Swapping side chains on a minibinder against a NO VEIN C-terminal domain protein

The target was the Protein NO VEIN C-terminal domain-containing protein from Fusobacteriaceae.

Target sequence: MKKKEKKGEEFERISKCLLEEYLKEELEIQKKVEIGLSIKKEHKFDFGNSDYLVECKAYDWTKGKNTPSGKISTLKETLLYFLLAPKSYKKVLVLKKSKIKNSETLLDYFIRLNRYLISDDLMFFEIDEENSTIENKSIKERE

Starting minibinder sequence: GELSLPELREEIRQLRRYLRYARYLLRRQRGRMPPEQYRMIRNIYRSFRAEYRAARRELRRRQ

Predicted complex (target, then binder):
């Protein structure tokens, strides 16, 4: 039995490995990029390289499988940062595979309710930490 | 589930910060972004605003 995860550092490490294998890329830890419009500031993404910016979150439903509203807000903040980053980057959001609620993981729920906030250049992956698998959940329609 | 009262207050404070930044972008930087980027930022701002209003209503309900 694997030890129960207590912090996001282990999930970030596993995510880096699986994502690098999936994308066939090498990713740097703590990728620094200037973001913004006329006033720019440095922001650190969990991973990245010359082509990718990646954020990883190990969020789940709350106890009793309720919506984690504060964490949902943080995901929306991440969408804002991706939008302010240079368009040359491919933007990737990775979420740990959560428990299922109403036939949805937390990531499924986020995408469904916030689709109007999600641009075509945003990729989504879900990582099952226990089984070390990665699933592409991007909105990959030829929209 | 439900957030504790301190957690709810922290959520409201966080949403105020997000709203201030998004509002700054929409009002002070409008001419410095493509129309599609402006639209997306506006959608995110409105989403934060809806969450903020809901959190404020919940705080009032508990008092």

All the structures and binding outcomes described here were computed, and none was measured.

The first step was F48L, in the binder's second helix, and binding to the target was predicted to deteriorate. Phe48 had rested against the target's Lys76, whose long aliphatic stem makes a reasonable surface for a ring. Leucine could not be placed with confidence, so there were no reliable new contacts to compare, though a smaller side chain may simply have covered too little of the site. The starting sequence remained the working design.

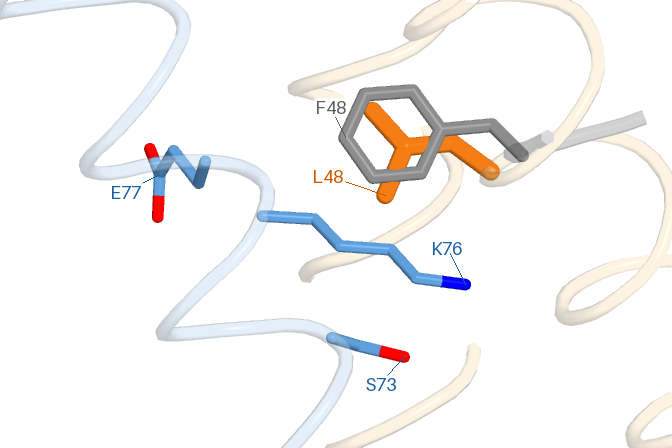
F48L beside the target's Ser73, Lys76 and Glu77, with the old side chain in gray, the new one in orange and the target residues in blue. Throughout, dashed lines are the polar contacts of just the one model drawn; the text follows the consensus of the predictions, so the two can differ.

The next swap at that position was F48W. As a variant of the working design, it was predicted to be a far stronger binder. Tryptophan kept the contact with the target's Lys76, extended across Glu77 and Leu80, and made a hydrogen bond to the backbone of Ser73 in the same target helix. An indole offers a broader face than a phenyl ring, along with an NH donor, and both probably helped. Trp48 was carried forward.

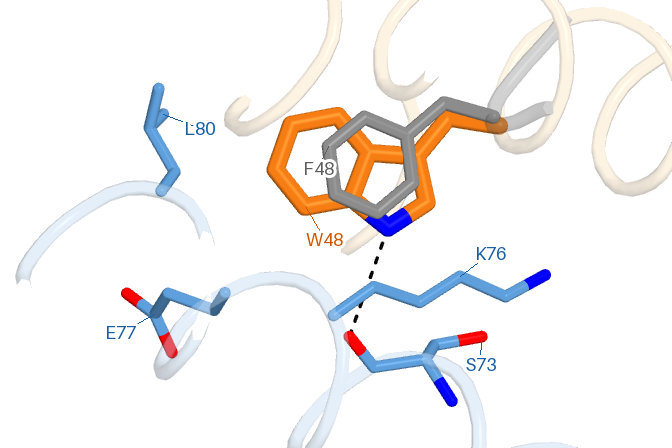
F48W with the target's Ser73, Lys76, Glu77 and Leu80.

Y18H, in the first helix, improved the predicted affinity. Tyr18 had lain against the target's Ser73 and Glu77 and hydrogen bonded to the latter, whereas histidine only leaned on Glu77. Elsewhere, the binder's Gln14 gained a hydrogen bond to the target's Thr74, and the binder's Tyr21 met the target's Lys41. Since position 18 itself lost contacts, the benefit may have come from how its neighbors settled around a smaller ring. His18 joined Trp48 in the working design.

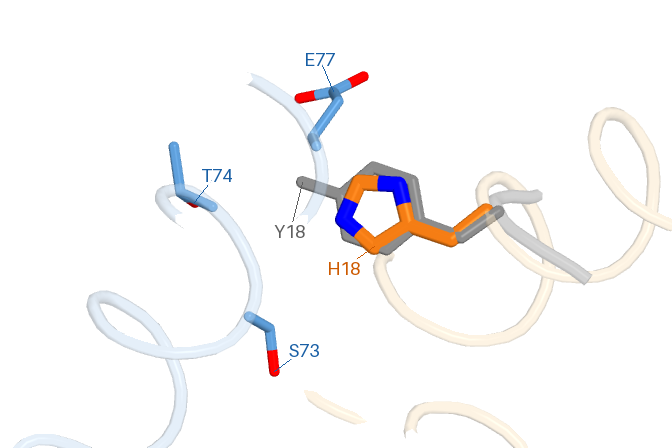
Y18H with the target's Ser73, Thr74 and Glu77.

For the H18F variant, modelled binding weakened. Phenylalanine touched the target's Ser73 as well as Glu77, and Arg32 in the binder's connecting loop came against the target's Ser38, but the added contact brought no reward. One plausible reading is that a ring with no polar group was a poor neighbor for a serine and a charged glutamate. His18 stayed.

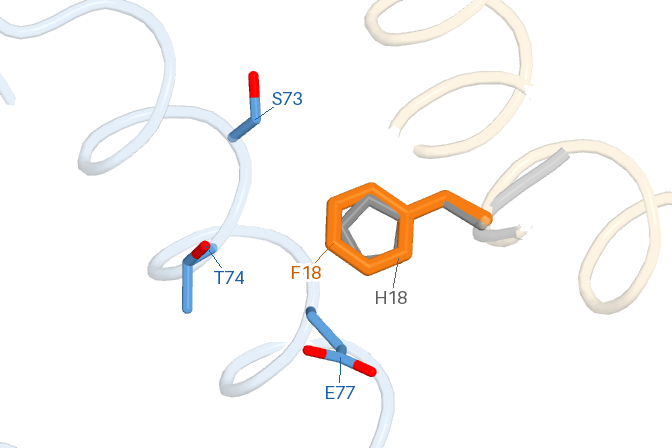
H18F beside the target's Ser73, Thr74 and Glu77.

With E2Q, near the binder's amino terminus, the design was expected to be about as effective a binder as before. Glu2 had only grazed the target's Asn66, and glutamine made no lasting contact. Removing a charge at so peripheral a position apparently mattered little, and the swap was not kept.

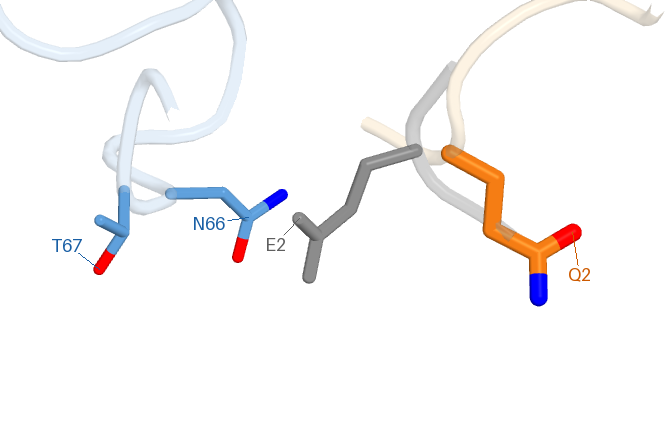
E2Q near the target's Asn66 and Thr67.

I41G, in the second helix, sharply reduced the computed affinity. Ile41 had sat against the target's Leu80, while glycine merely brushed Leu83. The loss spread to the binder's first helix, where Tyr21 came away from the target's Leu80 and Leu84, and Leu25 also left Leu80. New contacts from the binder's Arg28 and Gln37 to the target's Ile39 and Leu83, respectively, did not compensate. The isoleucine probably held together a hydrophobic cluster involving both helices, and glycine is also a poor helix former. Ile41 was retained.

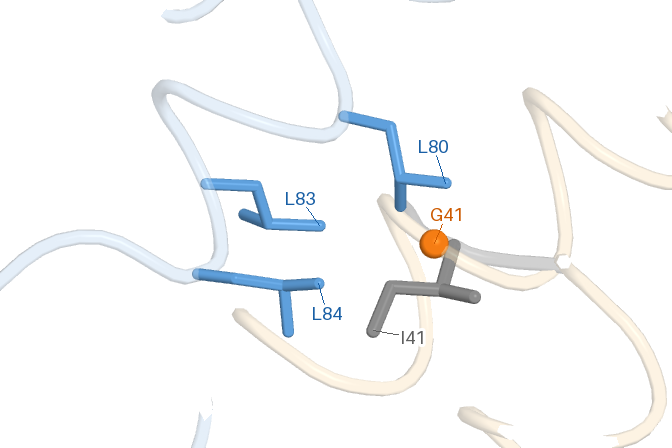
I41G with the target's Leu80, Leu83 and Leu84.

For N43V, a little further along that helix, binding was predicted to deteriorate greatly. Asn43 had rested on the target's Tyr116, and valine reached both Tyr116 and Leu117. The binder also gained contacts with the target's Leu83 and Ser73. Against that, the binder's Tyr21, Gln29 and Met40 lost, respectively, the contact with the target's Lys41, the hydrogen bond to its Ser38 backbone and the contact with its Ile118. The local contacts did not explain so large a drop, although a beta-branched residue may have sat awkwardly in the helix and shifted the wider fit. Asn43 stayed.

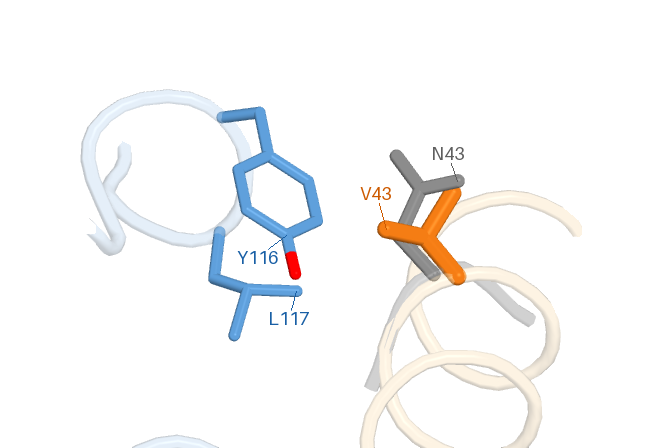
N43V beside the target's Tyr116 and Leu117.

As a variant of the working design, W48D was modelled as a far weaker binder. Aspartate only skimmed the target's Ser73 and Lys76, giving up the indole's backbone hydrogen bond and its coverage of Lys76, Glu77 and Leu80. The binder's Gln14 and Glu51 also lost their hydrogen bonds to the target's Thr74 and Ser73, and new contacts elsewhere with its Asn66 and Ser73 did not make up the difference. A short carboxylate probably left the site unfilled while bringing negative charge near the target's Glu77. Trp48 was kept.

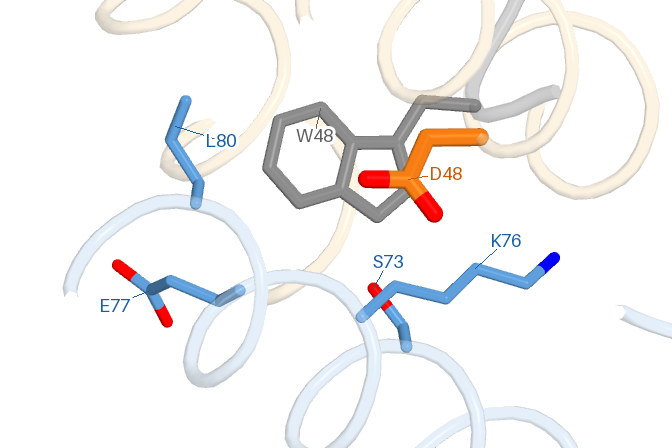
W48D with the target's Ser73, Lys76, Glu77 and Leu80.

E51N, one turn beyond the tryptophan, greatly weakened the predicted affinity. Glu51 had formed a salt bridge with the target's Lys76 and a hydrogen bond with its Ser73. Asparagine hardly reached either, and the binder's Tyr21 lost touch with the target's Lys41. The swap both shortened the side chain and removed its charge, so this step alone could not say which mattered. The working design kept Glu51.

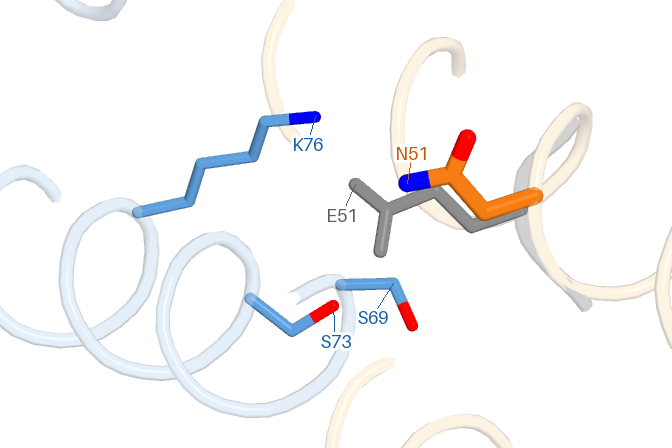
E51N near the target's Ser69, Ser73 and Lys76.

For the Q14N variant, in the first helix, computed binding persisted almost unchanged. The shorter amide lost the hydrogen bond to the target's Thr74 and found no stable partner, while the binder's Arg32 picked up the target's Ser38. That hydrogen bond therefore seemed to be worth little, as often happens when water can satisfy the same groups, and it was unlikely to be the main source of the earlier gain from Y18H. Gln14 was left in place.

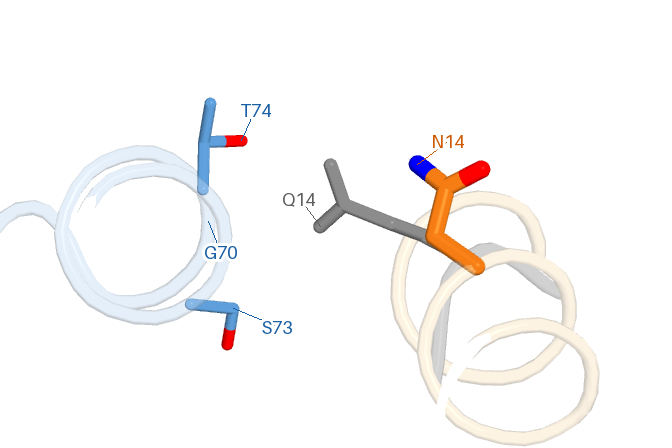
Q14N near the target's Gly70, Ser73 and Thr74.

E51Q gave a binder predicted to be about as effective as the working design. Glutamine replaced the salt bridge to the target's Lys76 with a hydrogen bond, and bonded to the backbone of Ser69 in place of Ser73. The binder's His18 and Trp48 meanwhile gained hydrogen bonds to the target's Ser73. Set beside E51N, this suggested that reach mattered more than charge, since a neutral amide served provided it was long enough. With nothing gained, Glu51 stayed.

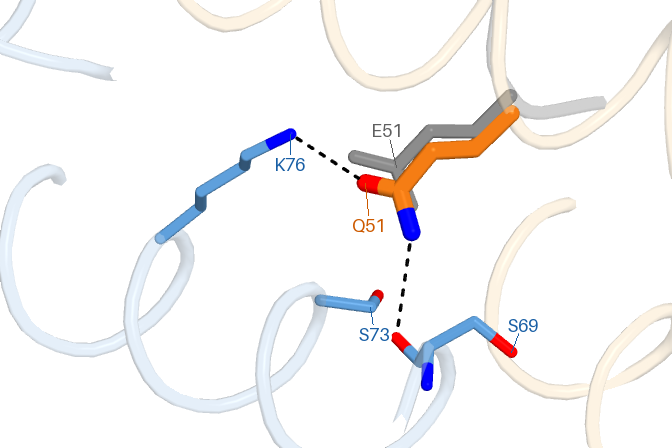
E51Q with the target's Ser69, Ser73 and Lys76.

Q29E, toward the end of the first helix, raised the modelled affinity. Like glutamine, glutamate lay against Leu37 in a target loop and hydrogen bonded to both the backbone and the side chain of the adjacent Ser38. Around it, the binder's Tyr24 and Arg32 gained contacts with the target's Ile39 and Ser38, while the binder's Met33 left Leu37. A carboxylate is a stronger hydrogen bond acceptor than an amide, so it may have made better use of the same partners. Glu29 was carried forward with His18 and Trp48.

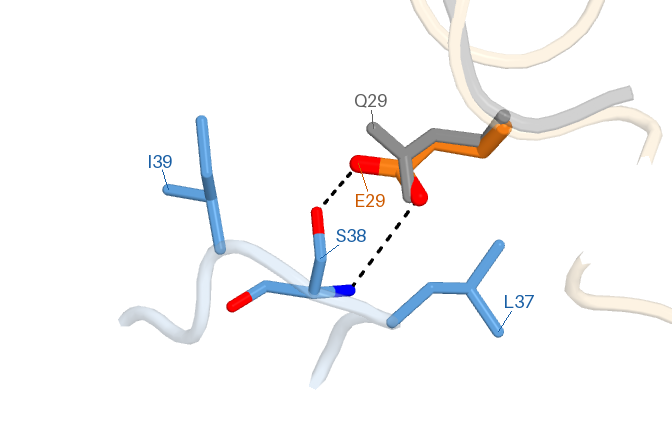
Q29E beside the target's Leu37, Ser38 and Ile39.

For R17G, in the middle of the first helix, binding was expected to stay about the same. Arg17 had formed a salt bridge with the target's Glu77 in the starting design, but by now it had no persistent contact, and glycine had none either. There was apparently little at the interface to lose. The swap was not adopted.

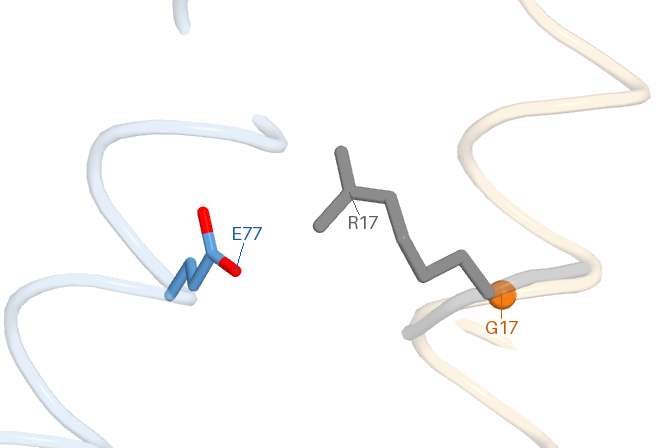
R17G near the target's Glu77.

As a variant of the working design, E29W was a weaker binder in the prediction. Tryptophan still lay against the target's Leu37 and Ser38, but the hydrogen bonds to Ser38 disappeared, and the binder's Tyr24 and Arg32 lost their contacts with that loop. The site seemed to want an acceptor, which glutamine and glutamate both supplied and a bulky indole could not. Glu29 remained.

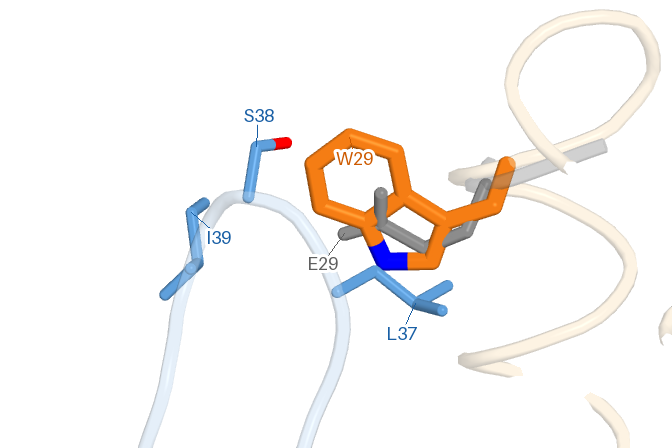
E29W with the target's Leu37, Ser38 and Ile39.

L15I, also in the first helix, left the predicted affinity essentially as it was. Both isomers made only glancing contact with the target's Ser73, and the binder's Glu11 gained some contact with the target's Ser69. Moving a methyl branch at the margin of the interface seemed to make little difference, and Leu15 stayed.

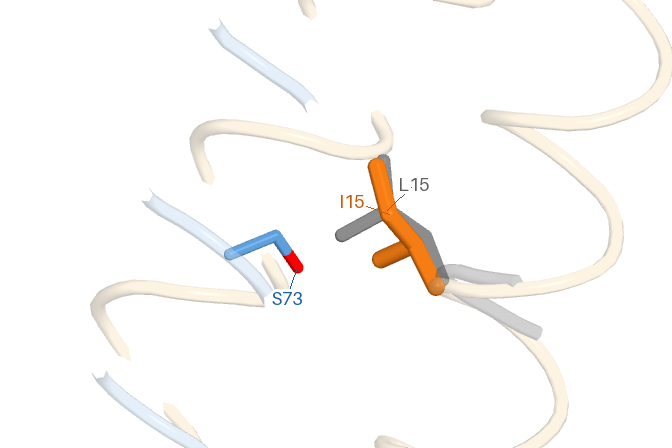
L15I near the target's Ser73.

For the Y24L variant, later in the same helix, modelled binding held roughly steady. Leucine rested on the target's Ile39 as tyrosine had. The binder's Leu25 and Arg28 also reached that isoleucine and its Glu29 bonded to the Ile39 backbone, while its Arg32 let go of the target's Ser38. Either an aromatic or an aliphatic surface appeared adequate here. Tyr24 was retained.

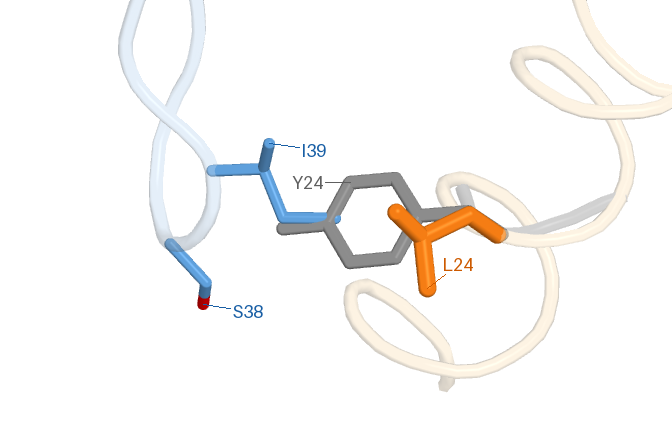
Y24L beside the target's Ser38 and Ile39.

I41H produced a binder computed to be far weaker than the working design. Histidine still touched the target's Leu80, but the binder's Leu25 came off that residue and its Glu51 lost the hydrogen bond to the target's Ser73. New contacts from the binder's Met33 and Trp48 to the target's Leu37 and Ser73 did not offset this. Together with I41G, the result suggested that this position needed nonpolar bulk of a suitable shape, and a polar imidazole was probably costly to bury among leucines. Ile41 stayed.

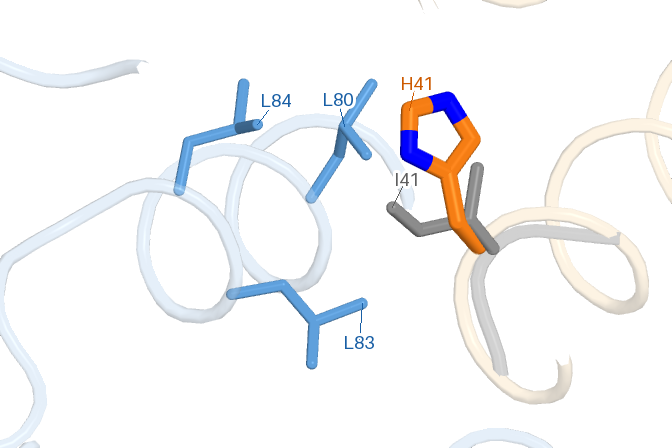
I41H with the target's Leu80, Leu83 and Leu84.

H18Y, which restored the starting residue, left the expected affinity about where it was. Where histidine had only leaned on the target's Glu77, tyrosine contacted Ser73 and Glu77 and hydrogen bonded to Thr74 and Glu77. Histidine had come out ahead in the earlier comparison, before the binder carried Glu29, and the contacts did not explain the difference. Its advantage may have been modest or dependent on the rest of the sequence. His18 was kept.

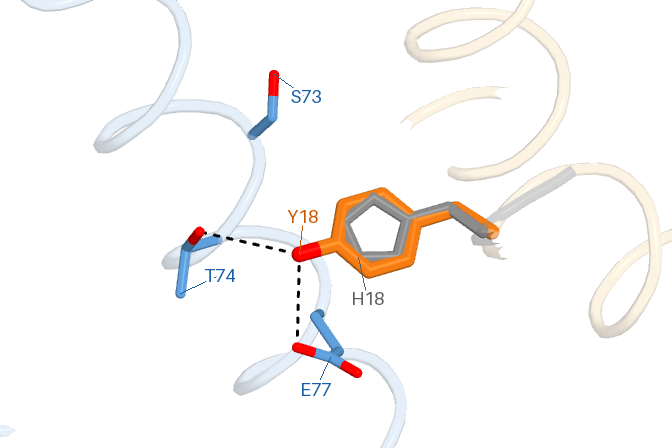
H18Y with the target's Ser73, Thr74 and Glu77.

The best design overall carried Y18H, Q29E and F48W. It was predicted to bind far better than the starting design, and its interface was modelled with confidence.

Final sequence: GELSLPELREEIRQLRRHLRYARYLLRRERGRMPPEQYRMIRNIYRSWRAEYRAARRELRRRQ

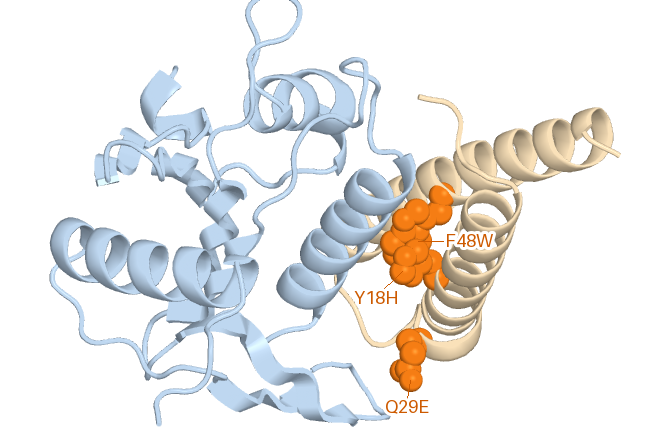
The whole final complex, with the target in pale blue, the binder in pale orange and the side chains changed by Y18H, Q29E and F48W as orange spheres.

Taken together, the predictions favored a binder that covered the target's hydrophobic patch of Leu79, Leu80, Leu83, Leu84 and Leu117, using Tyr21 and Leu25 from one helix and Met40, Ile41 and Ile44 from the other. Of these binder positions only 41 was varied, and it strongly preferred isoleucine to glycine or histidine. Next to that patch, binder position 48 did best with tryptophan, which could span the target's Lys76, Glu77 and Leu80 while bonding to the Ser73 backbone.

Around this core, the predictions favored polar side chains with enough reach: glutamate or glutamine at binder position 51 for the target's Lys76, and an acceptor at 29, preferably glutamate, for its Ser38. On the binder, position 18 suited a ring with a polar group, either histidine or, in the final background, tyrosine, and position 43 did much better with asparagine than with valine. Positions 2, 14, 15, 17 and 24 tolerated the swaps tried there. The changes to avoid were smaller side chains at 48, loss of nonpolar bulk at 41, a shortened side chain at 51, valine at 43, phenylalanine at 18 and bulk in place of the acceptor at 29.